A binder for this site on a Sutterella methyltransferase has to cope with a surface that is mostly polar. A helix, a loop and a neighbouring strand present a few nonpolar side chains among charges of both signs, and any polar group that the binder covers needs a partner to replace the water it loses.

Target sequence: MRLVGGIWRRTPLAVADLGGLRPTPERVRETVFDWLSHLFGTFEGRAALDLFAGSGALGLEAVSRGMAELDAVERDKLQARNILQTVSKLSAGDVVRVHGEDAFGFLSRTTESYDVIFIDPPFALNLQDEAIRKALPRLKAEGILYVERTGARTTEALLNELGLVRLRSTSAGQVDCELLARKASLMAGLAREEKPPKRNMRRERNKEQRE

Starting design, a 94-residue minibinder: MEKKIIETKNYRIRFEIYDFGEDEFVAQLFAYKKNTNEKYSASVLIKGSEELKEKVIKKLAKKVEEIIEKYGTRKEINKKLKEEAEKLYEELKK

This is the structural model for those sequences.
Amino acid sequence: MRLVGGIWRRTPLAVADLGGLRPTPERVRETVFDWLSHLFGTFEGRAALDLFAGSGALGLEAVSRGMAELDAVERDKLQARNILQTVSKLSAGDVVRVHGEDAFGFLSRTTESYDVIFIDPPFALNLQDEAIRKALPRLKAEGILYVERTGARTTEALLNELGLVRLRSTSAGQVDCELLARKASLMAGLAREEKPPKRNMRRERNKEQRE
Amino acid sequence: MEKKIIETKNYRIRFEIYDFGEDEFVAQLFAYKKNTNEKYSASVLIKGSEELKEKVIKKLAKKVEEIIEKYGTRKEINKKLKEEAEKLYEELKK
């Protein structure tokens, strides 16, 4: 796996085998960061939280493209160590902080707020919904949530309950990605008309029960 | 991962140290200026045995406040902390 763009493009990232997780495709990461660039106008001065960092691909991509701060949270000690090794090689320890701890534990203790929060937990729809709820107090008023799921998007019921709108969404293979913002934010005016999911990308078995 | 907390006159410094094998460690440091909201982070490579690593961290911690106060940007501070860690390794390995 490699960073796609920015000043660290092509930097290899170590990927631990955690029982069949599918990494976010490079084309999805490229698309998402093109969207974020358009929506934010600039990455300069912005803070990112990579709440389930894994290899660090999403959070490190944000910094590579110019974001000023990153907190990367990863409970698996080997993966956290690997992210920190990359950070050290890139001389980025002044910008990137790696936290080898549980995502919800981090959220309960941090006092920081973020322009973008990446929510890409392994395997559980209930985990995405709870992560969105717990991350919202740390999202800036004009901030954006990135949410990745397998075979589903955040329900309209949950979006309405939390006062969120979908700005963008895409699907690639079994990966479904979306950008969410507060209805009250200026970002809400930048939401696109939603397109129906492609038929050949229907949700099938072998999600969430892989090991 | 090993955690160490060291205080200076004006800072509380937390080190989180990861063992990479082959006599290499990476220390992530977090420096919090007392009675303010000012905070700082850096990561440094530390070479040598466990014993040498402990000595480098102890002496590096005494330099963190000076380096933060002397240099104007986070990039410069991170660079100087890395240089200081290497300098301490070369001095202490003798």

All structures and outcomes here are computed, and none has been tested at the bench.

At the start, the binder's Y18, F20 and V26 lie against the target helix carrying R81, L84 and Q85. Binder Q28 and F30 meet the target strand from R97 to H99, while the binder's fourth strand and second helix reach the target loop from S91 to D94. Each round makes one or more swaps in the template, meaning the best design so far.

## Round 1: F20I

Predicted binding is greatly improved by F20I, in the binder's second strand. Isoleucine rests against the target's R81 and Q85 as phenylalanine did, although this position's backbone hydrogen bond to R81 goes. Elsewhere, binder S43 gains contact with target S88. The smaller, branched side chain may let the sheet settle better against the helix. This design becomes the template.

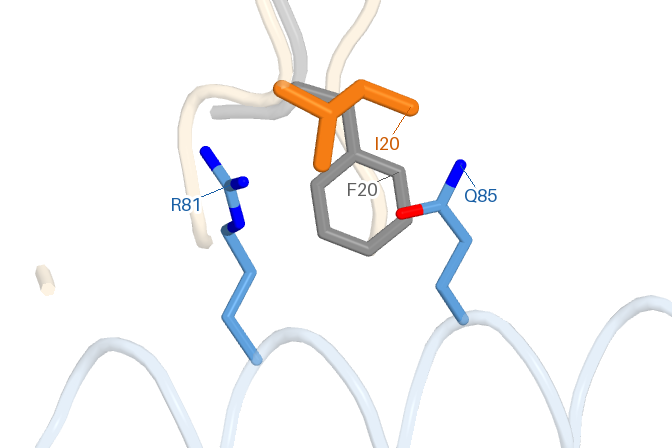
F20I beside target R81 and Q85, with the old side chain in gray, the new one in orange and target residues in blue. These views use one predicted model apiece and draw its polar contacts as dashes; the text counts only contacts that most of the models share.

## Round 2: K39F/K75S

The K39F/K75S pair is predicted to be damaging. In the fourth strand, binder K39 trades a salt bridge with target E112 for a phenyl ring against target R97. Position 75, in the second helix, only grazes target D94 either way. Losing the charge pair is the likelier cause, but the swaps are not tested separately.

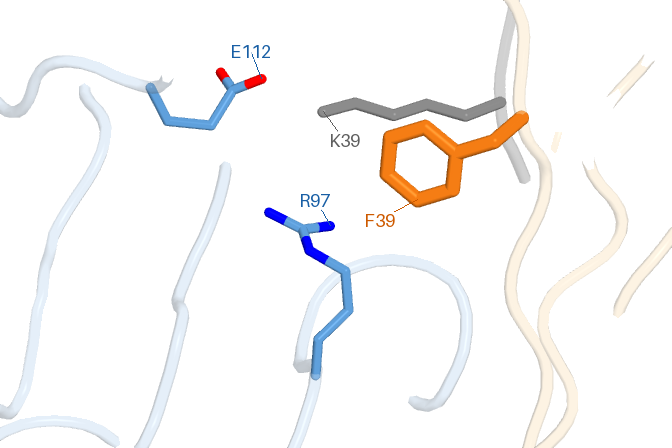
K39F with target R97 and E112.

## Round 3: F30Y

With F30Y, predicted binding is sharply reduced. This third-strand phenylalanine lies across target R97 and H99, whereas tyrosine keeps only R97. The binder shifts, and the hydrogen bonds from its S41 and A42 to target G93 give way to one from S43. The added hydroxyl probably cannot be accommodated in the original arrangement.

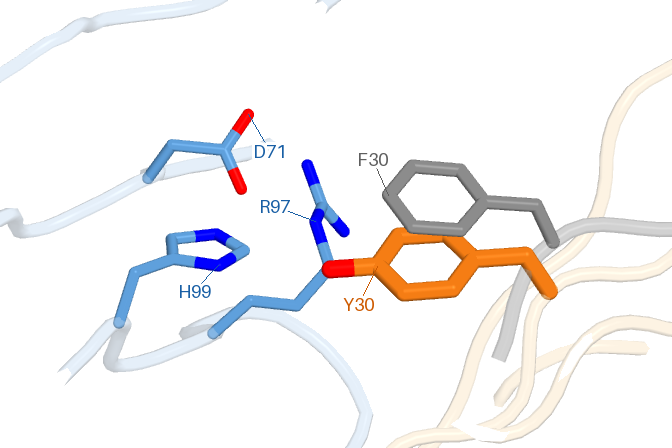
F30Y near target D71, R97 and H99, with the old binder laid onto the new pose.

## Round 4: E86K

E86K leaves predicted binding essentially unchanged. Neither side chain at this second-helix position makes lasting contact with the target, which may be why even a charge reversal matters so little. The template keeps E86.

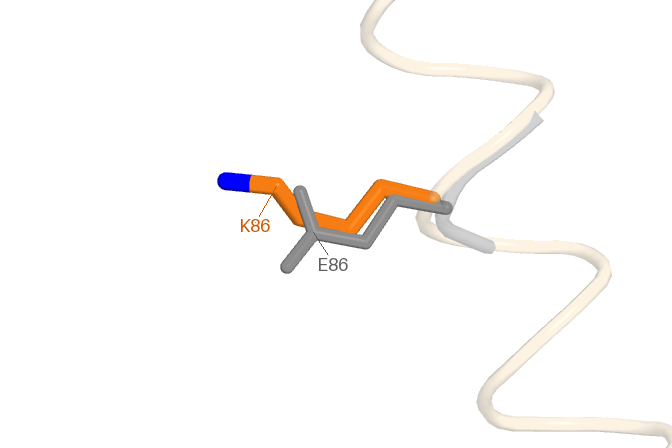
E86K, with no target residue near enough to draw.

## Round 5: Y18R/L45I

Y18R/L45I is predicted to be severely damaging. In the template, second-strand Y18 leans on target R81 and L84, and fourth-strand L45 just brushes target S88. The variant cannot be placed reliably on the target, so there are no new contacts to interpret. Putting a positive charge beside the target's R81 is a plausible problem, though L45I may contribute.

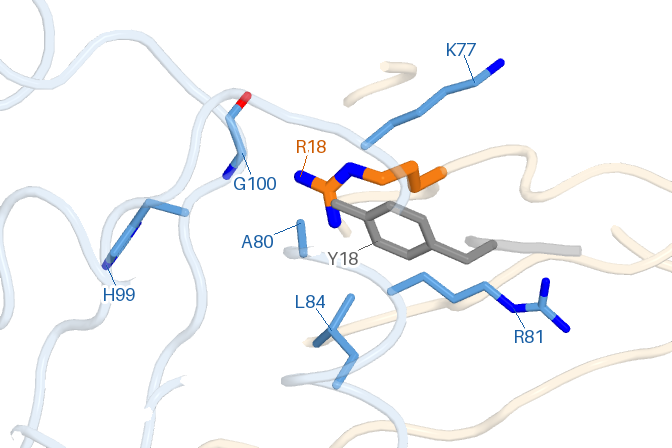
Y18R with target K77, A80, R81, L84, H99 and G100.

## Round 6: S41R

Predicted binding is greatly reduced by S41R, in the fourth strand. Serine hydrogen-bonds to the backbone of target G93 and touches R97. Arginine instead forms salt bridges with target E69 and D71 and hydrogen bonds to the L70 and V95 backbone.

Across the interface, however, binder Y18 and D19 lose their hold on target R81, and binder I20 leaves target Q85. The long side chain seems to win its new partners at the expense of the fit along the helix.

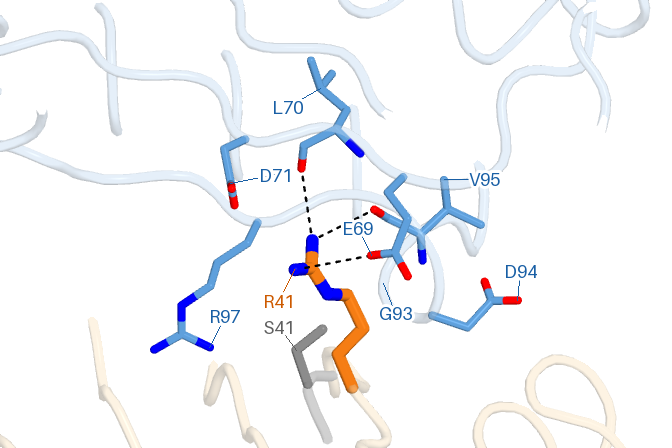
S41R among target E69, L70, D71, G93, D94, V95 and R97.

## Round 7: M1W

M1W reduces predicted binding. At the binder's N-terminus, methionine hardly reaches target K77, while tryptophan lies against it. That added contact does not explain the loss.

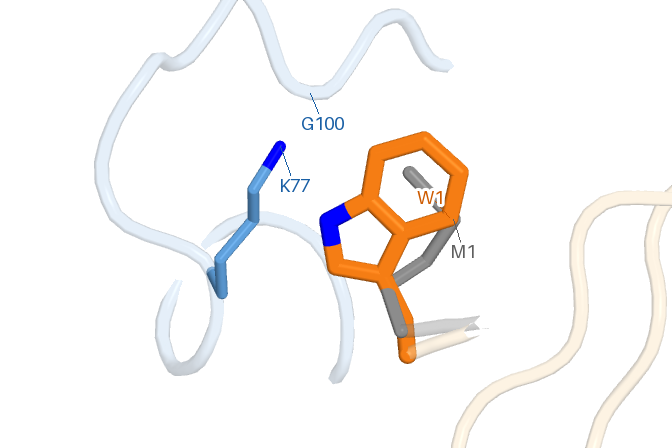
M1W near target K77 and G100.

## Round 8: V26I/K39H

V26I/K39H is predicted to be advantageous. In the third strand, I26 keeps valine's contacts with target L84 and Q85, with one more carbon to offer. H39 replaces the salt bridge to target E112 with a hydrogen bond and sits against both E112 and R97. Binder N37 now touches target T111, binder Q28 leaves target L84, and hydrogen bonding to target G93 passes from binder S41 and A42 to S43.

Fuller packing at the helix could help, as could a ring that still gives E112 a polar partner, but neither swap can be credited alone. Both join F20I in the template.

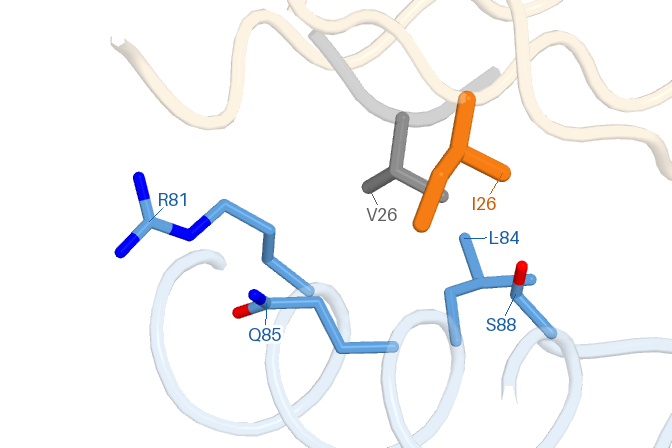
V26I with target R81, L84, Q85 and S88.

## Round 9: I26M/S41W

After I26M/S41W, predicted binding is much reduced. M26 keeps target L84 but exchanges Q85 for S88, and W41 adds target E69 and V95 to serine's contact with R97. Together with S41R, this suggests that bulk at binder position 41 is unwelcome, although the flexible methionine may share the blame.

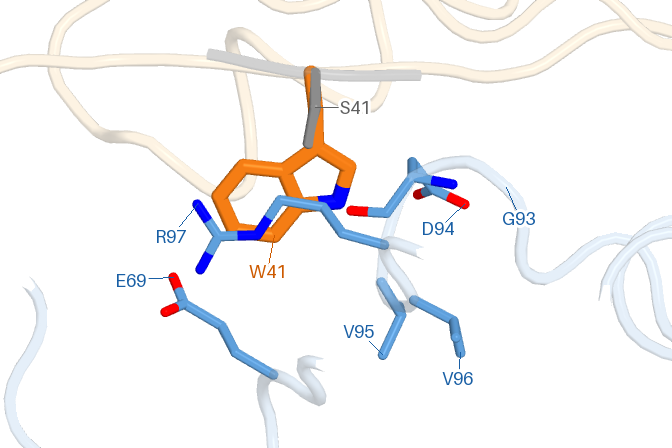
S41W with target E69, G93, D94, V95, V96 and R97.

## Round 10: A42D

A42D, in the fourth strand, is predicted to be damaging. Alanine only skims target G93. Aspartate hydrogen-bonds to the backbone of target D94 but also brings its negative charge close to that residue's own. Binder R74 and K75 gain interactions with D94, while binder N37 and H39 lose packing against target T111, R97 and E112. Repulsion and lost packing may outweigh the new bonds.

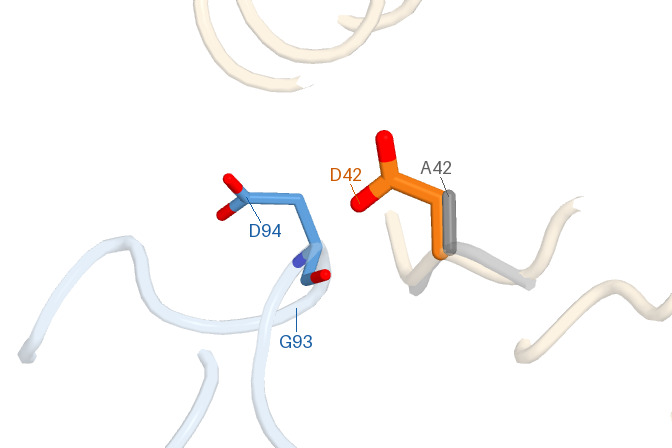
A42D beside target G93 and D94.

## Round 11: Y18W/N37D

Y18W/N37D is predicted to be tolerated, with no clear gain. Tryptophan retains target R81 and L84 and extends to K77 and A80, while binder loop position 37 touches target T111 before and after. The wider footprint brings no evident benefit, and the template stays as it is.

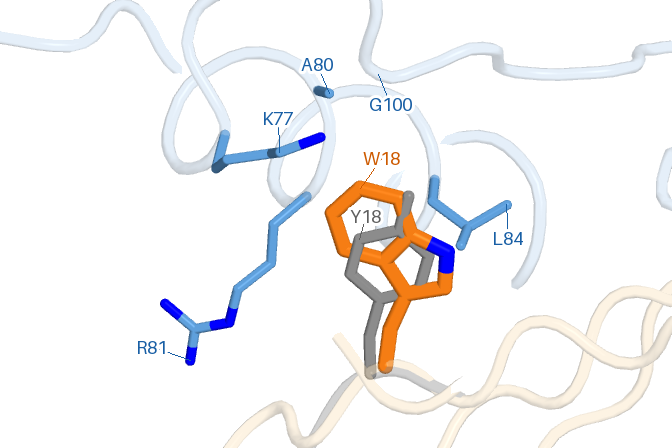
Y18W with target K77, A80, R81, L84 and G100.

## Round 12: Q28H/N37F

Predicted binding is drastically reduced by Q28H/N37F, and the variant has no dependable placement on the target. In the template, third-strand Q28 touches target V98 and hydrogen-bonds to its backbone, while N37 meets target T111. A stiffer histidine might miss that backbone bond, but the bulky F37 could also be responsible.

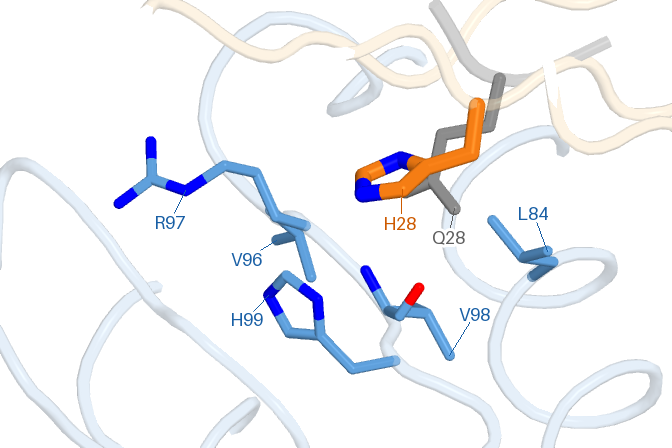
Q28H, laid onto the earlier design's pose, with target L84, V96, R97, V98 and H99.

## Round 13: N37D

On its own, N37D leaves predicted binding about the same. Aspartate is close to asparagine in shape and keeps the contact with target T111, so charge appears to matter little here. The swap is not carried forward.

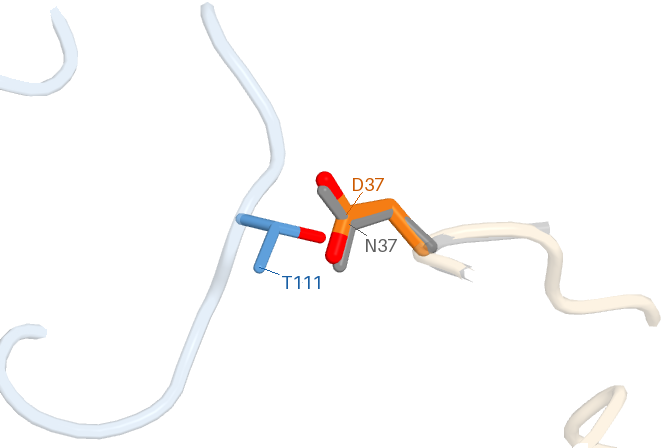
N37D next to target T111.

## Round 14: A42K

A42K is predicted to be highly damaging. Lysine makes only glancing contact with target G93 and D94, with no salt bridge. The binder loses the hydrogen bonds from its S43 and K82 to the backbone of target G93 and S91, respectively, along with its contact with T111. Since both charges fare poorly at position 42, alanine's small size or neutrality is probably what suits it.

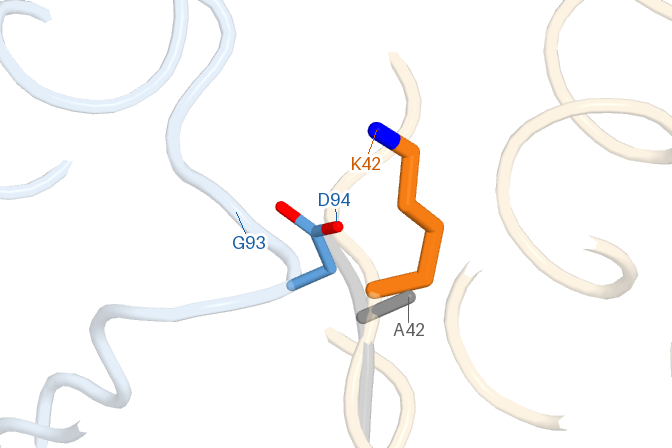
A42K beside target G93 and D94.

## Round 15: T8S/Y18W

Predicted binding is effectively unchanged with T8S/Y18W. Binder loop position 8 has no persistent target contact in either form. W18 adds target A80 to R81 and L84, while binder H39 slips off target R97. Neither swap is kept.

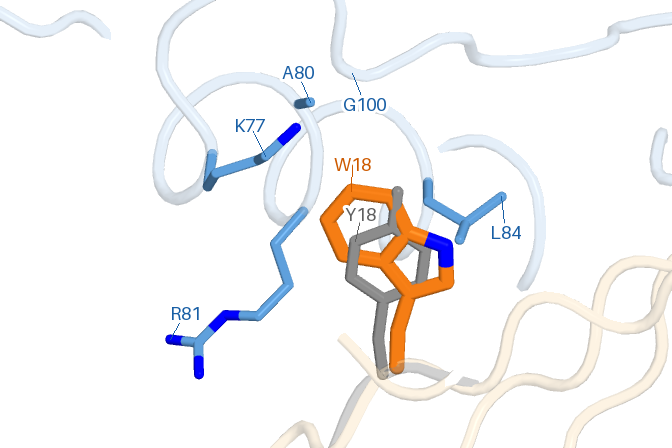
Y18W near target K77, A80, R81, L84 and G100.

## Round 16: R12N/Y18W

The R12N/Y18W combination is predicted to be neutral. Second-strand position 12 has no stable partner on the target before or after, and W18 spreads over target K77, A80, R81 and L84. Either aromatic side chain seems adequate at position 18, and the template is unaltered.

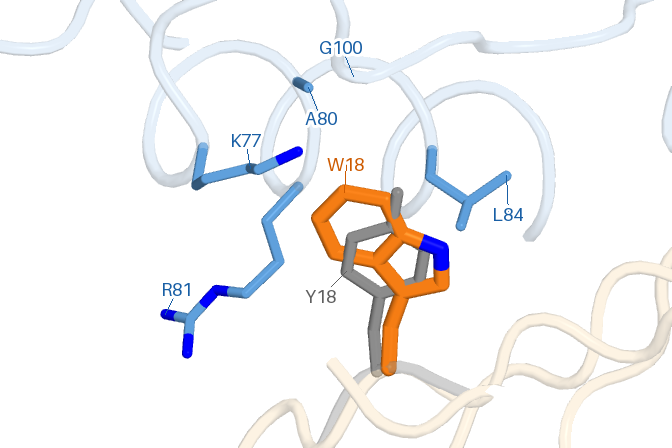
Y18W alongside target K77, A80, R81, L84 and G100.

## Round 17: Y11F

Y11F is predicted to be tolerated, without a gain. Neither ring at this second-strand position engages the target steadily, so the hydroxyl appears dispensable. The template keeps Y11.

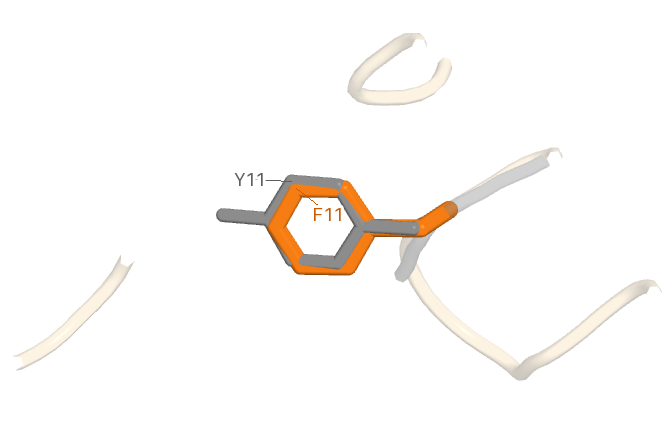
Y11F, with no target residue close enough to show.

## The resulting design

The best design overall is F20I/V26I/K39H. Its predicted binding is greatly improved over the start, and its interface is modelled with confidence.

Final sequence: MEKKIIETKNYRIRFEIYDIGEDEFIAQLFAYKKNTNEHYSASVLIKGSEELKEKVIKKLAKKVEEIIEKYGTRKEINKKLKEEAEKLYEELKK

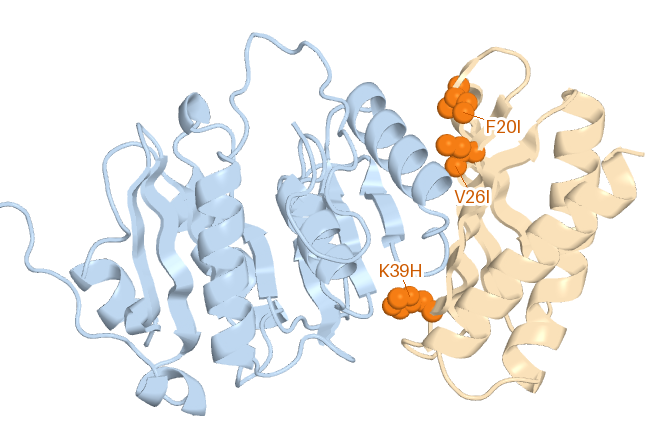
The whole final complex, with the target in pale blue, the binder in pale orange and the F20I/V26I/K39H side chains as orange spheres.

Against the target's R81, L84 and Q85, the predictions favor an aromatic residue at binder position 18 and branched nonpolar residues at 20 and 26. Along the target strand, they favor phenylalanine at 30 over R97 and H99, glutamine at 28 bonded to the V98 backbone, and a polar partner for E112, such as histidine, at 39. Isoleucine at 20 is the clearest gain, while the evidence for 26, 28 and 39 comes only from paired swaps.

Beside the target's G93 and D94, the predictions favor small, uncharged residues at binder positions 41 and 42, probably so that the strand can stay close and bond to the loop backbone. They argue against bulk or charge there, against a hydroxyl on F30 and against tryptophan at position 1. An added contact is worth judging by what happens to the rest of the interface, since even new salt bridges can accompany a large predicted loss.